Designing a nanobody against holo-[acyl-carrier-protein] synthase

Target, bacterial holo-[acyl-carrier-protein] synthase: MLGIDMVNVERIELAIKRRERFLYRVFSPEEIEEVKNRKKFYEALAGKFACKEAVIKALGGGLSPKDISVMHREDGSPYIILSDRARKKFESFMVNSIVVSISHDGGFAIAVAMLEKEVI

Starting nanobody: QVQLQESGGGLVQAGGSLRLSCAASGSTSSIIYMGWYRQAPGKEREFVAGISSGGITGYADSVKGRFTISRDNAKNTVYLQMNSLKPEDTAVYYCAVAIYLVAGGGWSDPRQYQYWGQGTQVTVSS

Modelled complex:
Amino acid sequence: MLGIDMVNVERIELAIKRRERFLYRVFSPEEIEEVKNRKKFYEALAGKFACKEAVIKALGGGLSPKDISVMHREDGSPYIILSDRARKKFESFMVNSIVVSISHDGGFAIAVAMLEKEVI
Amino acid sequence: QVQLQESGGGLVQAGGSLRLSCAASGSTSSIIYMGWYRQAPGKEREFVAGISSGGITGYADSVKGRFTISRDNAKNTVYLQMNSLKPEDTAVYYCAVAIYLVAGGGWSDPRQYQYWGQGTQVTVSS
Repeated sequence: MLGIDMVNVERIELAIKRRERFLYRVFSPEEIEEVKNRKKFYEALAGKFACKEAVIKALGGGLSPKDISVMHREDGSPYIILSDRARKKFESFMVNSIVVSISHDGGFAIAVAMLEKEVI
Repeated sequence: QVQLQESGGGLVQAGGSLRLSCAASGSTSSIIYMGWYRQAPGKEREFVAGISSGGITGYADSVKGRFTISRDNAKNTVYLQMNSLKPEDTAVYYCAVAIYLVAGGGWSDPRQYQYWGQGTQVTVSS
């Protein structure tokens, strides 16, 4: 129901530079395309990675980073694309939304994810 | 890509019933939510009812107990059974589909939905 993850940006950078396949195993083509020209490319990827891990923890684990794609709307707000596996896990909870928050500071990215029932 | 076609709108007396249908076609396997919104003249579009691919339903308070949403997964069609209709239910009713989740919003947030139908008019006379 609740997940948190903190990621060292340098470790993400080193993992990708050491083995380029890490990038393509963790991130979707759409995620990479969104940030490929960003000045802070590795910081942006670290934020997405932290968010993926936070969402996976909130869903109870048993998913891989590619099951969760983290994208941004034009206004900068994040949105989440779920694989079929992740969607089925989400549907197994008695909830109807995912709330996420991502922050960066001091060479780290942190993300929080929470499943909640929206009250109408 | 998802294409949506609504049907079933019309003119009905207060206290009457209508059944709306929304057929989804195209890339429908990724649908997370299907729902109904409505917009009366001069007002903002508002949530009416939603259904998840797993069958969880939700309703706006103004329609609870009178409206029922249901889904036929084989036909990728969502239905809205509207009973005990009131003049204030008069609006254009829109079908909406979400294939991904916008963080920080629920299914009652119109930004949650990526595809919208053209709308069907429901008019309830007193």

The site spans the target's strand residues R73, P78 to L82 and N96 to V100, a helix bearing R87, F90 and E91, and loop residues including E118 and I120. The nanobody meets it mainly through CDR3, whose backbone hydrogen-bonds to target P78, I80 and I98. Numbering is sequential along each chain and follows no antibody scheme.

Nothing here is measured: all structures and outcomes are computed predictions. Each design makes substitutions in the parent, the best nanobody so far.

Design 1. In CDR3, V102 rests on target R73 and Y79, while W107 lies against target N96 and bonds through its backbone to E118. With V to W at position 102 and W to Y at position 107, does the nanobody hold the target more tightly? Result: Seemingly not; its predicted grip loosens. No reliable pose emerges. Tryptophan may be too bulky at 102, though either change could be responsible.

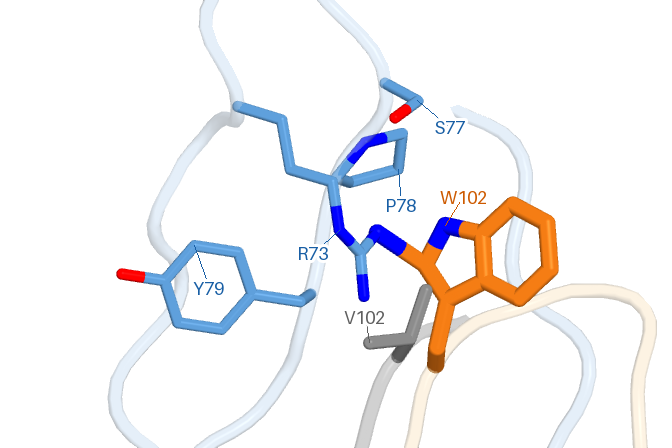
V to W at position 102 near target R73, P78 and Y79, with the old side chain gray, the new one orange and target residues blue. Dashes in these pictures mark polar contacts in a single prediction; the text follows the consensus of the predictions, so the two can differ.

Design 2. S53 in CDR2 hydrogen-bonds to target E91, and Y100 in CDR3 covers target Y79 and I81. Are S to E at position 53 and Y to A at position 100 predicted to strengthen or weaken binding? Result: Predicted to weaken it. The nanobody's placement becomes uncertain. Alanine offers little surface to replace the ring, which may explain the loss.

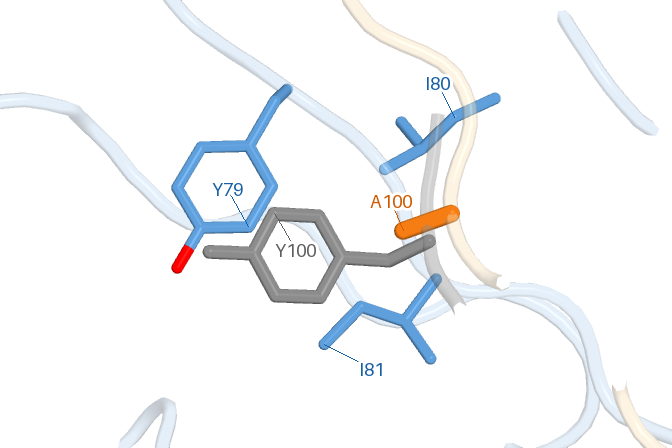
Y to A at position 100, with target Y79, I80 and I81.

Design 3. Y33 in CDR1 hydrogen-bonds to the backbone of target N96. L101 in CDR3 pairs backbones with target I80 and nestles among L82, F90 and I98. Which way does affinity move with Y to E at position 33 and L to F at position 101? Result: Downward, in the prediction. The complex has no dependable arrangement. Phenylalanine keeps 101 hydrophobic, so the shorter, charged residue at 33 is the likelier cause.

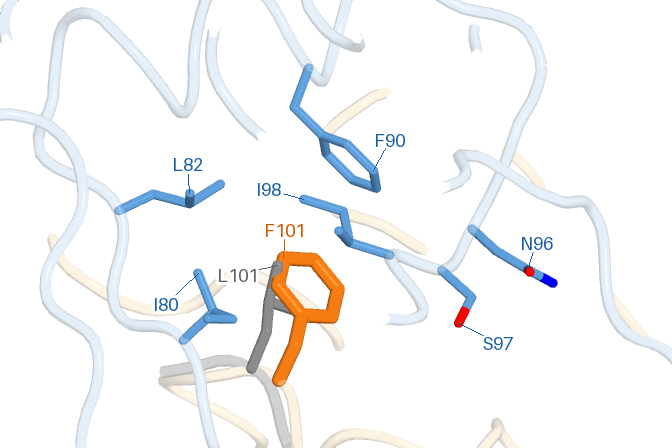
L to F at position 101, with target I80, L82, F90 and I98.

Design 4. Y100 lies over target Y79 and I81, and the backbone of R111 in CDR3 bonds to target R73. Keep, cut or indifferent: Y to D at position 100 with R to P at position 111? Result: Cut; predicted binding worsens. No bound position is well supported. Aspartate is probably a poor partner for this hydrophobic surface, and proline may distort the loop.

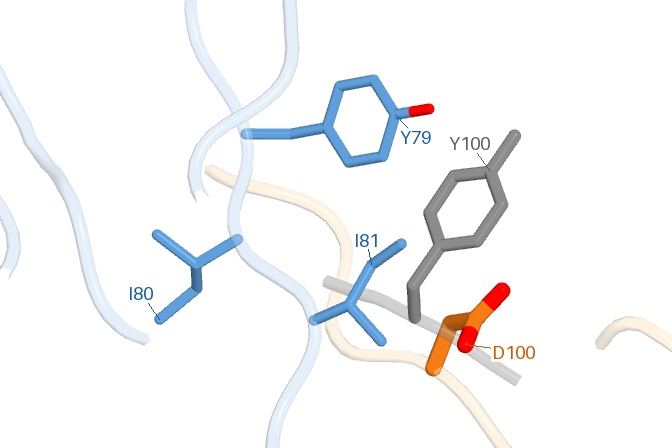
Y to D at position 100, with target Y79, I80 and I81.

Design 5. S53 hydrogen-bonds to target E91, and Y100 touches target Y79 and I81. Good or bad for binding: S to Y at position 53 with Y to R at position 100? Result: Neither, by prediction, so the starting nanobody remains the parent. Y53 leans on E91 and bonds to it through its backbone. R100 keeps both neighbours and adds a hydrogen bond to Y79, while binder Y33 loses its bond to N96. Arginine's long, flat-tipped side chain can apparently stand in for the ring.

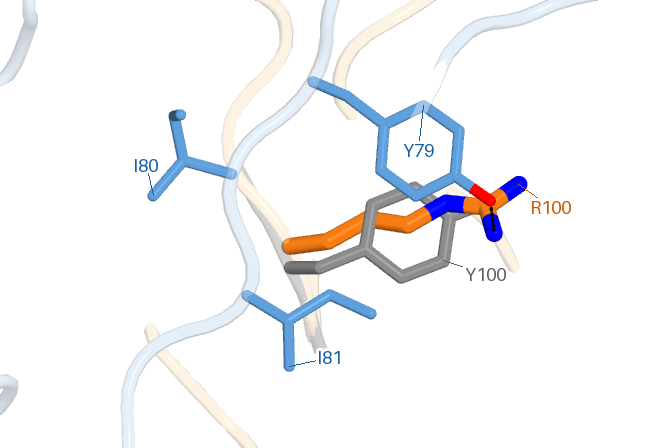
Y to R at position 100, with target Y79, I80 and I81.

Design 6. S53 contacts target E91, and L101 sits among target L82, F90 and I98. Do S to H at position 53 and L to R at position 101 tighten the hold? Result: Seemingly not; the modelled grip loosens. The pose is too uncertain to interpret. Placing a charge in that hydrophobic pocket is the likely cost.

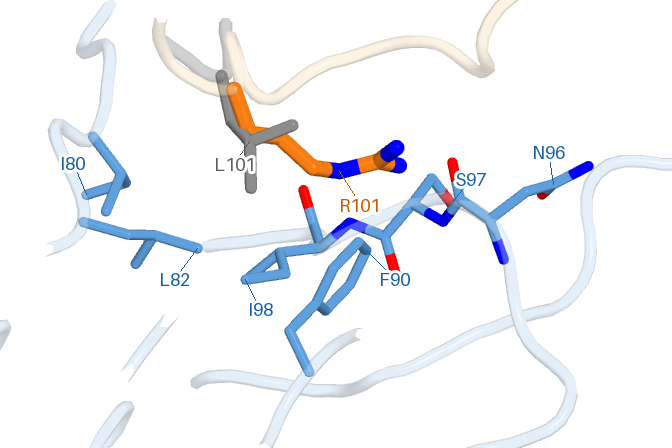
L to R at position 101, laid onto the parent's pose, with target I80, L82, F90 and I98.

Design 7. L101 occupies the target's L82, F90 and I98 pocket, and W107 touches target N96 with a backbone bond to E118. Are L to Y at position 101 and W to L at position 107 expected to strengthen or weaken binding? Result: Predicted to strengthen it greatly, and this becomes the parent. Both new residues keep their predecessors' contacts, while binder Y100 slips off I81 and binder A103 off target V100. The contacts do not explain the gain. Tyrosine may fill the pocket better, but neither substitution is tested alone.

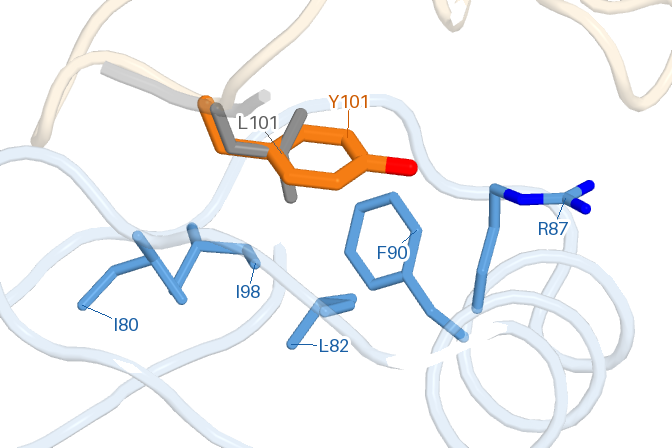
L to Y at position 101, with target I80, L82, R87, F90 and I98.

Design 8. V102 only grazes target R73, P78, Y79 and I98, and its CDR3 neighbour A103 sits against target P78, their backbones bonded. Where does affinity go with V to E at position 102 and A to L at position 103? Result: Steeply downward, as computed. No convincing complex forms. With the backbones so close, this stretch may lack room for larger side chains.

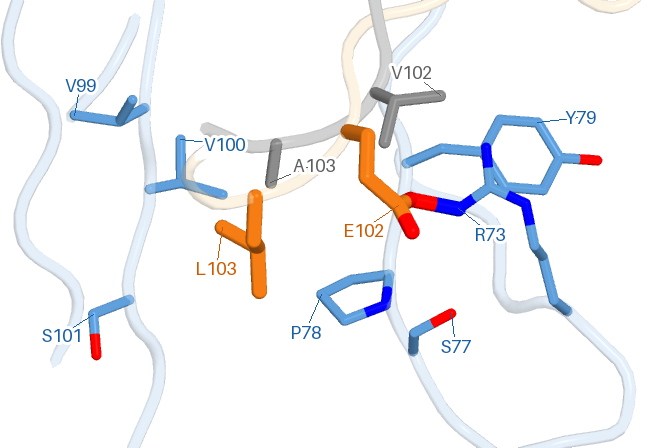
V to E at position 102 and A to L at position 103, with target R73, P78, Y79 and V100.

Design 9. G54 and G58, both in CDR2, have only slight contact with target E91 and I120, respectively. What is the call on G to Y at position 54 with G to L at position 58? Result: Keep; predicted binding improves, giving a new parent. Y54 lies against target E91 and M94 and hydrogen-bonds to the backbone of V95, while L58 meets E118 and I120. Binder I31 and I32 also engage target R87. The added side chains probably help by covering surface that glycine leaves bare.

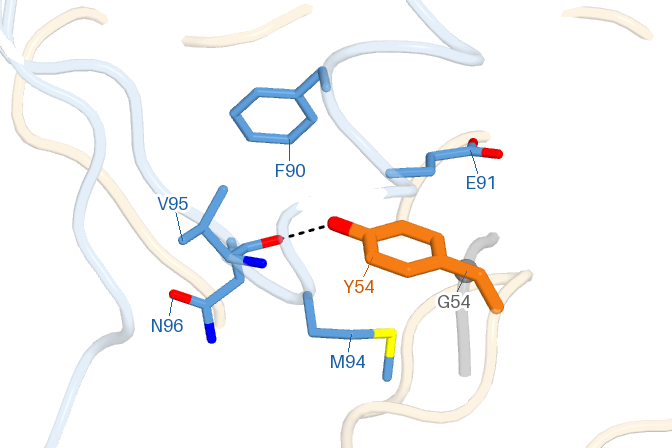
G to Y at position 54, with target E91, M94 and V95.

Design 10. Y101 pairs backbones with target I80 and touches I80, L82, F90 and I98. The backbone of G105 in CDR3 bonds to target S97. Good or bad: Y to W at position 101 with G to H at position 105? Result: Neither in the model, and the parent stays. W101 keeps those contacts and reaches target R87. H105 loses the bond and merely brushes N96 and S97, and binder I56 leaves N96. The pocket seems to accept a larger ring, though gains and losses may cancel.

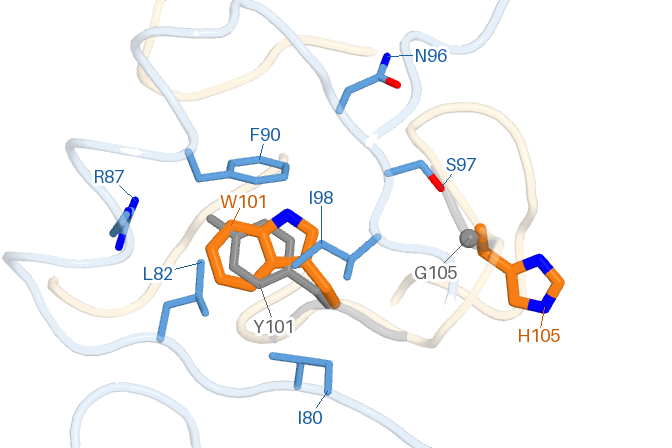
Y to W at position 101 and G to H at position 105, with target L82, R87, F90, S97 and I98.

Design 11. Y54 touches target E91 and M94 and bonds to the V95 backbone, while L58 spans target E118 and I120. Is the hold tighter with Y to W at position 54 and L to I at position 58? Result: Seemingly not; the predicted grip loosens sharply. W54 keeps the bond but trades M94 for F90, and I58 touches only I120. Binder I31 loses its bond to R87 and I56 leaves V95, although Y100 and A103 regain their earlier contacts. CDR2 may be sensitive to side-chain shape, but these shifts hardly explain so large a drop.

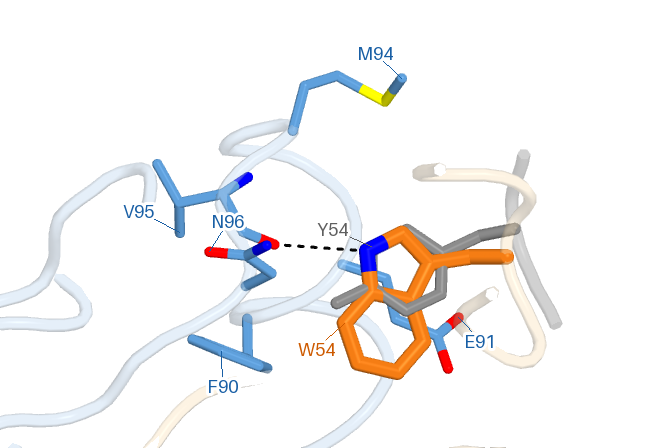
Y to W at position 54, with target F90, E91, M94 and V95.

Design 12. L58 rests against target E118 and I120. S108 in CDR3 also touches I120 and bonds to E118 through both backbone and side chain. Should L to H at position 58 and S to Y at position 108 strengthen or weaken binding? Result: Predicted to weaken it greatly. The nanobody finds no clear position. Two rings may crowd this shared patch, and tyrosine is unlikely to reproduce serine's short-range bond.

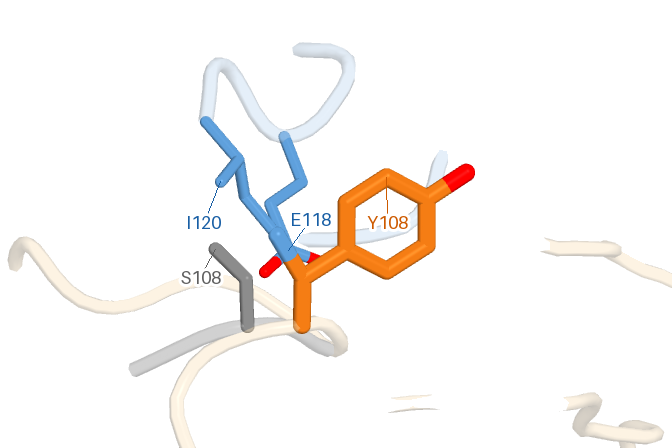
S to Y at position 108, with target E118 and I120.

Design 13. Y33 lies against target N96 and bonds to its backbone, and Y100 touches target Y79. Which way does affinity move with Y to G at position 33 and Y to I at position 100? Result: Far downward, by prediction. The modelled placement is unreliable. Glycine removes the side chain that meets N96, and branched isoleucine may cover Y79 less well than tyrosine or arginine.

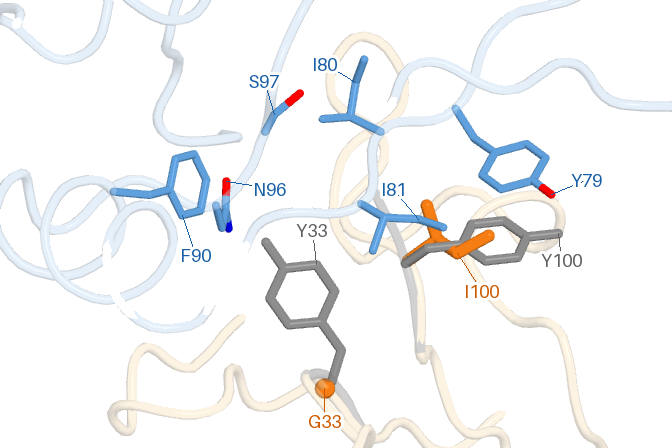
Y to G at position 33 and Y to I at position 100, laid onto the parent's pose, with target Y79, I81 and N96.

Design 14. S53 now just skims target R87 and E91, and the G105 backbone bonds to target S97. Keep, cut or indifferent: S to E at position 53 with G to L at position 105? Result: Keep; computed binding improves, and this is the new parent. E53 forms a salt bridge with R87 and a backbone bond to E91, despite sitting near E91's like charge. L105 retains the S97 bond. Binder S52 and Y54 gain bonds to E91, and Y54 reaches K88 but releases V95, while I31 and I32 leave R87. This resettling of CDR2 on the helix may underlie the gain. Glutamate at 53 also appears in design 2, so that loss may reflect alanine at 100 or the different parent.

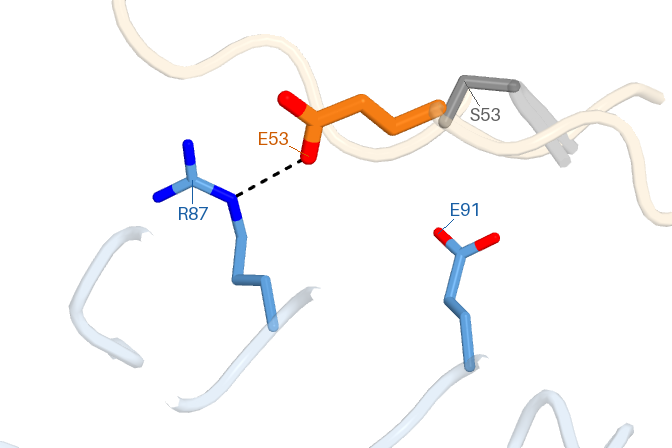
S to E at position 53, with target R87 and E91.

Design 15. S52 in CDR2 hydrogen-bonds to target E91, and G104 in CDR3 pairs backbones with target I98. Good or bad: S to R at position 52 with G to Y at position 104? Result: Very bad, as predicted binding goes. No trustworthy pose remains. Arginine could in principle pair with E91, but both substitutions add bulk where space is probably tight.

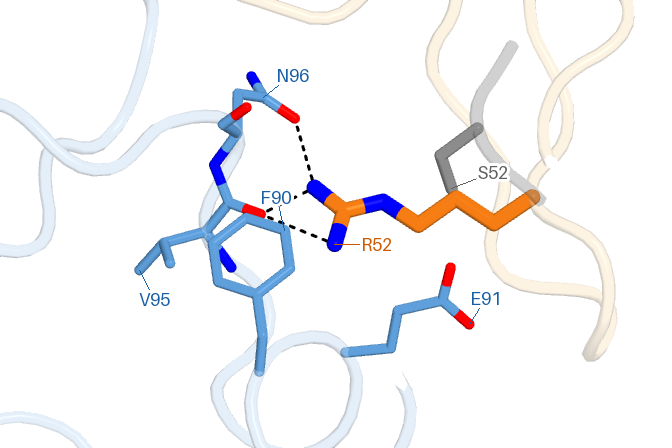
S to R at position 52, with target F90, E91, V95 and N96.

Design 16. Y101 now touches target I80, L82, R87, F90 and I98, and L107 meets target N96 with a backbone bond to E118. Do Y to L at position 101 and L to I at position 107 give a tighter hold? Result: Seemingly not; the computed grip loosens. L101 keeps the backbone bond to I80 but no longer presses against I80 or R87. I107 matches leucine's contacts, and binder I32 and Y100 regain R87 and I81, respectively. Together with design 7, this suggests a ring suits 101, although 107 changes both times.

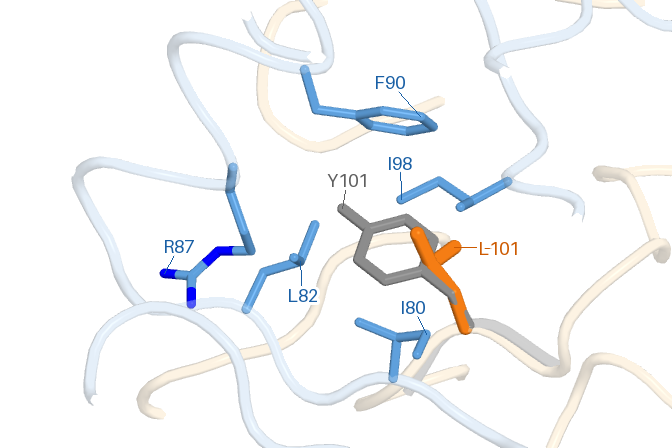
Y to L at position 101, with target I80, L82, R87, F90 and I98.

Design 17. E53 forms a salt bridge with target R87 and a backbone bond to E91, while L107 contacts target N96 and E118. Are E to S at position 53 and L to F at position 107 predicted to strengthen or weaken binding? Result: Neither; predicted binding stays about the same, and the parent stands. S53 hydrogen-bonds to R87 and keeps the E91 bond, and F107 keeps leucine's contacts. Binder I31 and I32 return to R87 as Y101 leaves it. The salt bridge looks dispensable, perhaps because repulsion from E91 offsets it.

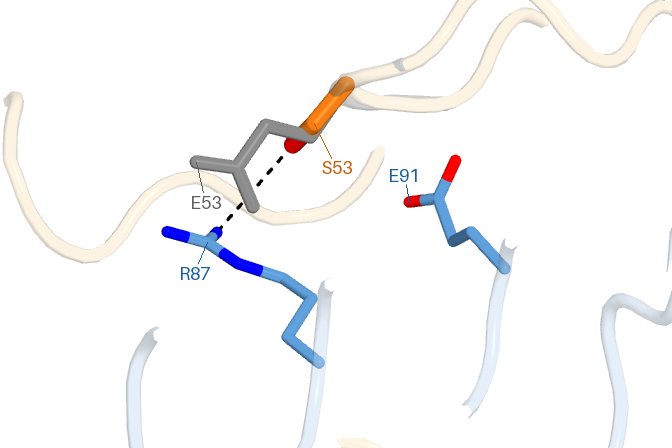
E to S at position 53, with target R87 and E91.

The best overall is design 14, carrying E53, Y54, L58, Y101, L105 and L107. It has a confidently modelled interface and is predicted to bind far better than the starting nanobody.

Its sequence: QVQLQESGGGLVQAGGSLRLSCAASGSTSSIIYMGWYRQAPGKEREFVAGISEYGITLYADSVKGRFTISRDNAKNTVYLQMNSLKPEDTAVYYCAVAIYYVAGLGLSDPRQYQYWGQGTQVTVSS

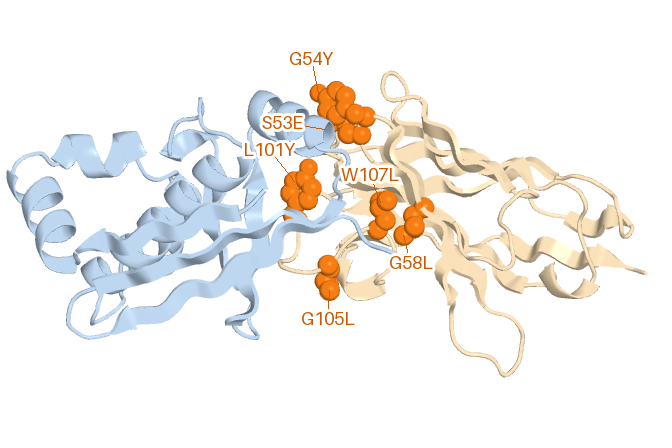
The whole final complex, with the target pale blue, the nanobody pale orange and side chains that differ from the start as orange spheres.

What does this target want from a binder? Substitutions come in pairs, so preferences at single positions are inferences. The predictions favor a CDR3 whose backbone bonds to target I80, P78, I98 and S97 through positions 101, 103, 104 and 105. They favor tyrosine or tryptophan at 101 in the L82, F90 and I98 pocket, small residues at 102 to 104, and tyrosine or arginine at 100 over target Y79. Leucine suits 105, and leucine or phenylalanine suits 107, beside target N96.

Around that core, they favor Y33 against target N96, S52 and Y54 against E91, glutamate or serine at 53 near R87, and L58 and S108 against E118 and I120. They argue against charge at 101, added bulk at 52, 102 to 104 or 108, and shortening the side chains at 33 or 100. Even the close replacements of tryptophan at 54 and isoleucine at 58 are, together, predicted to be costly.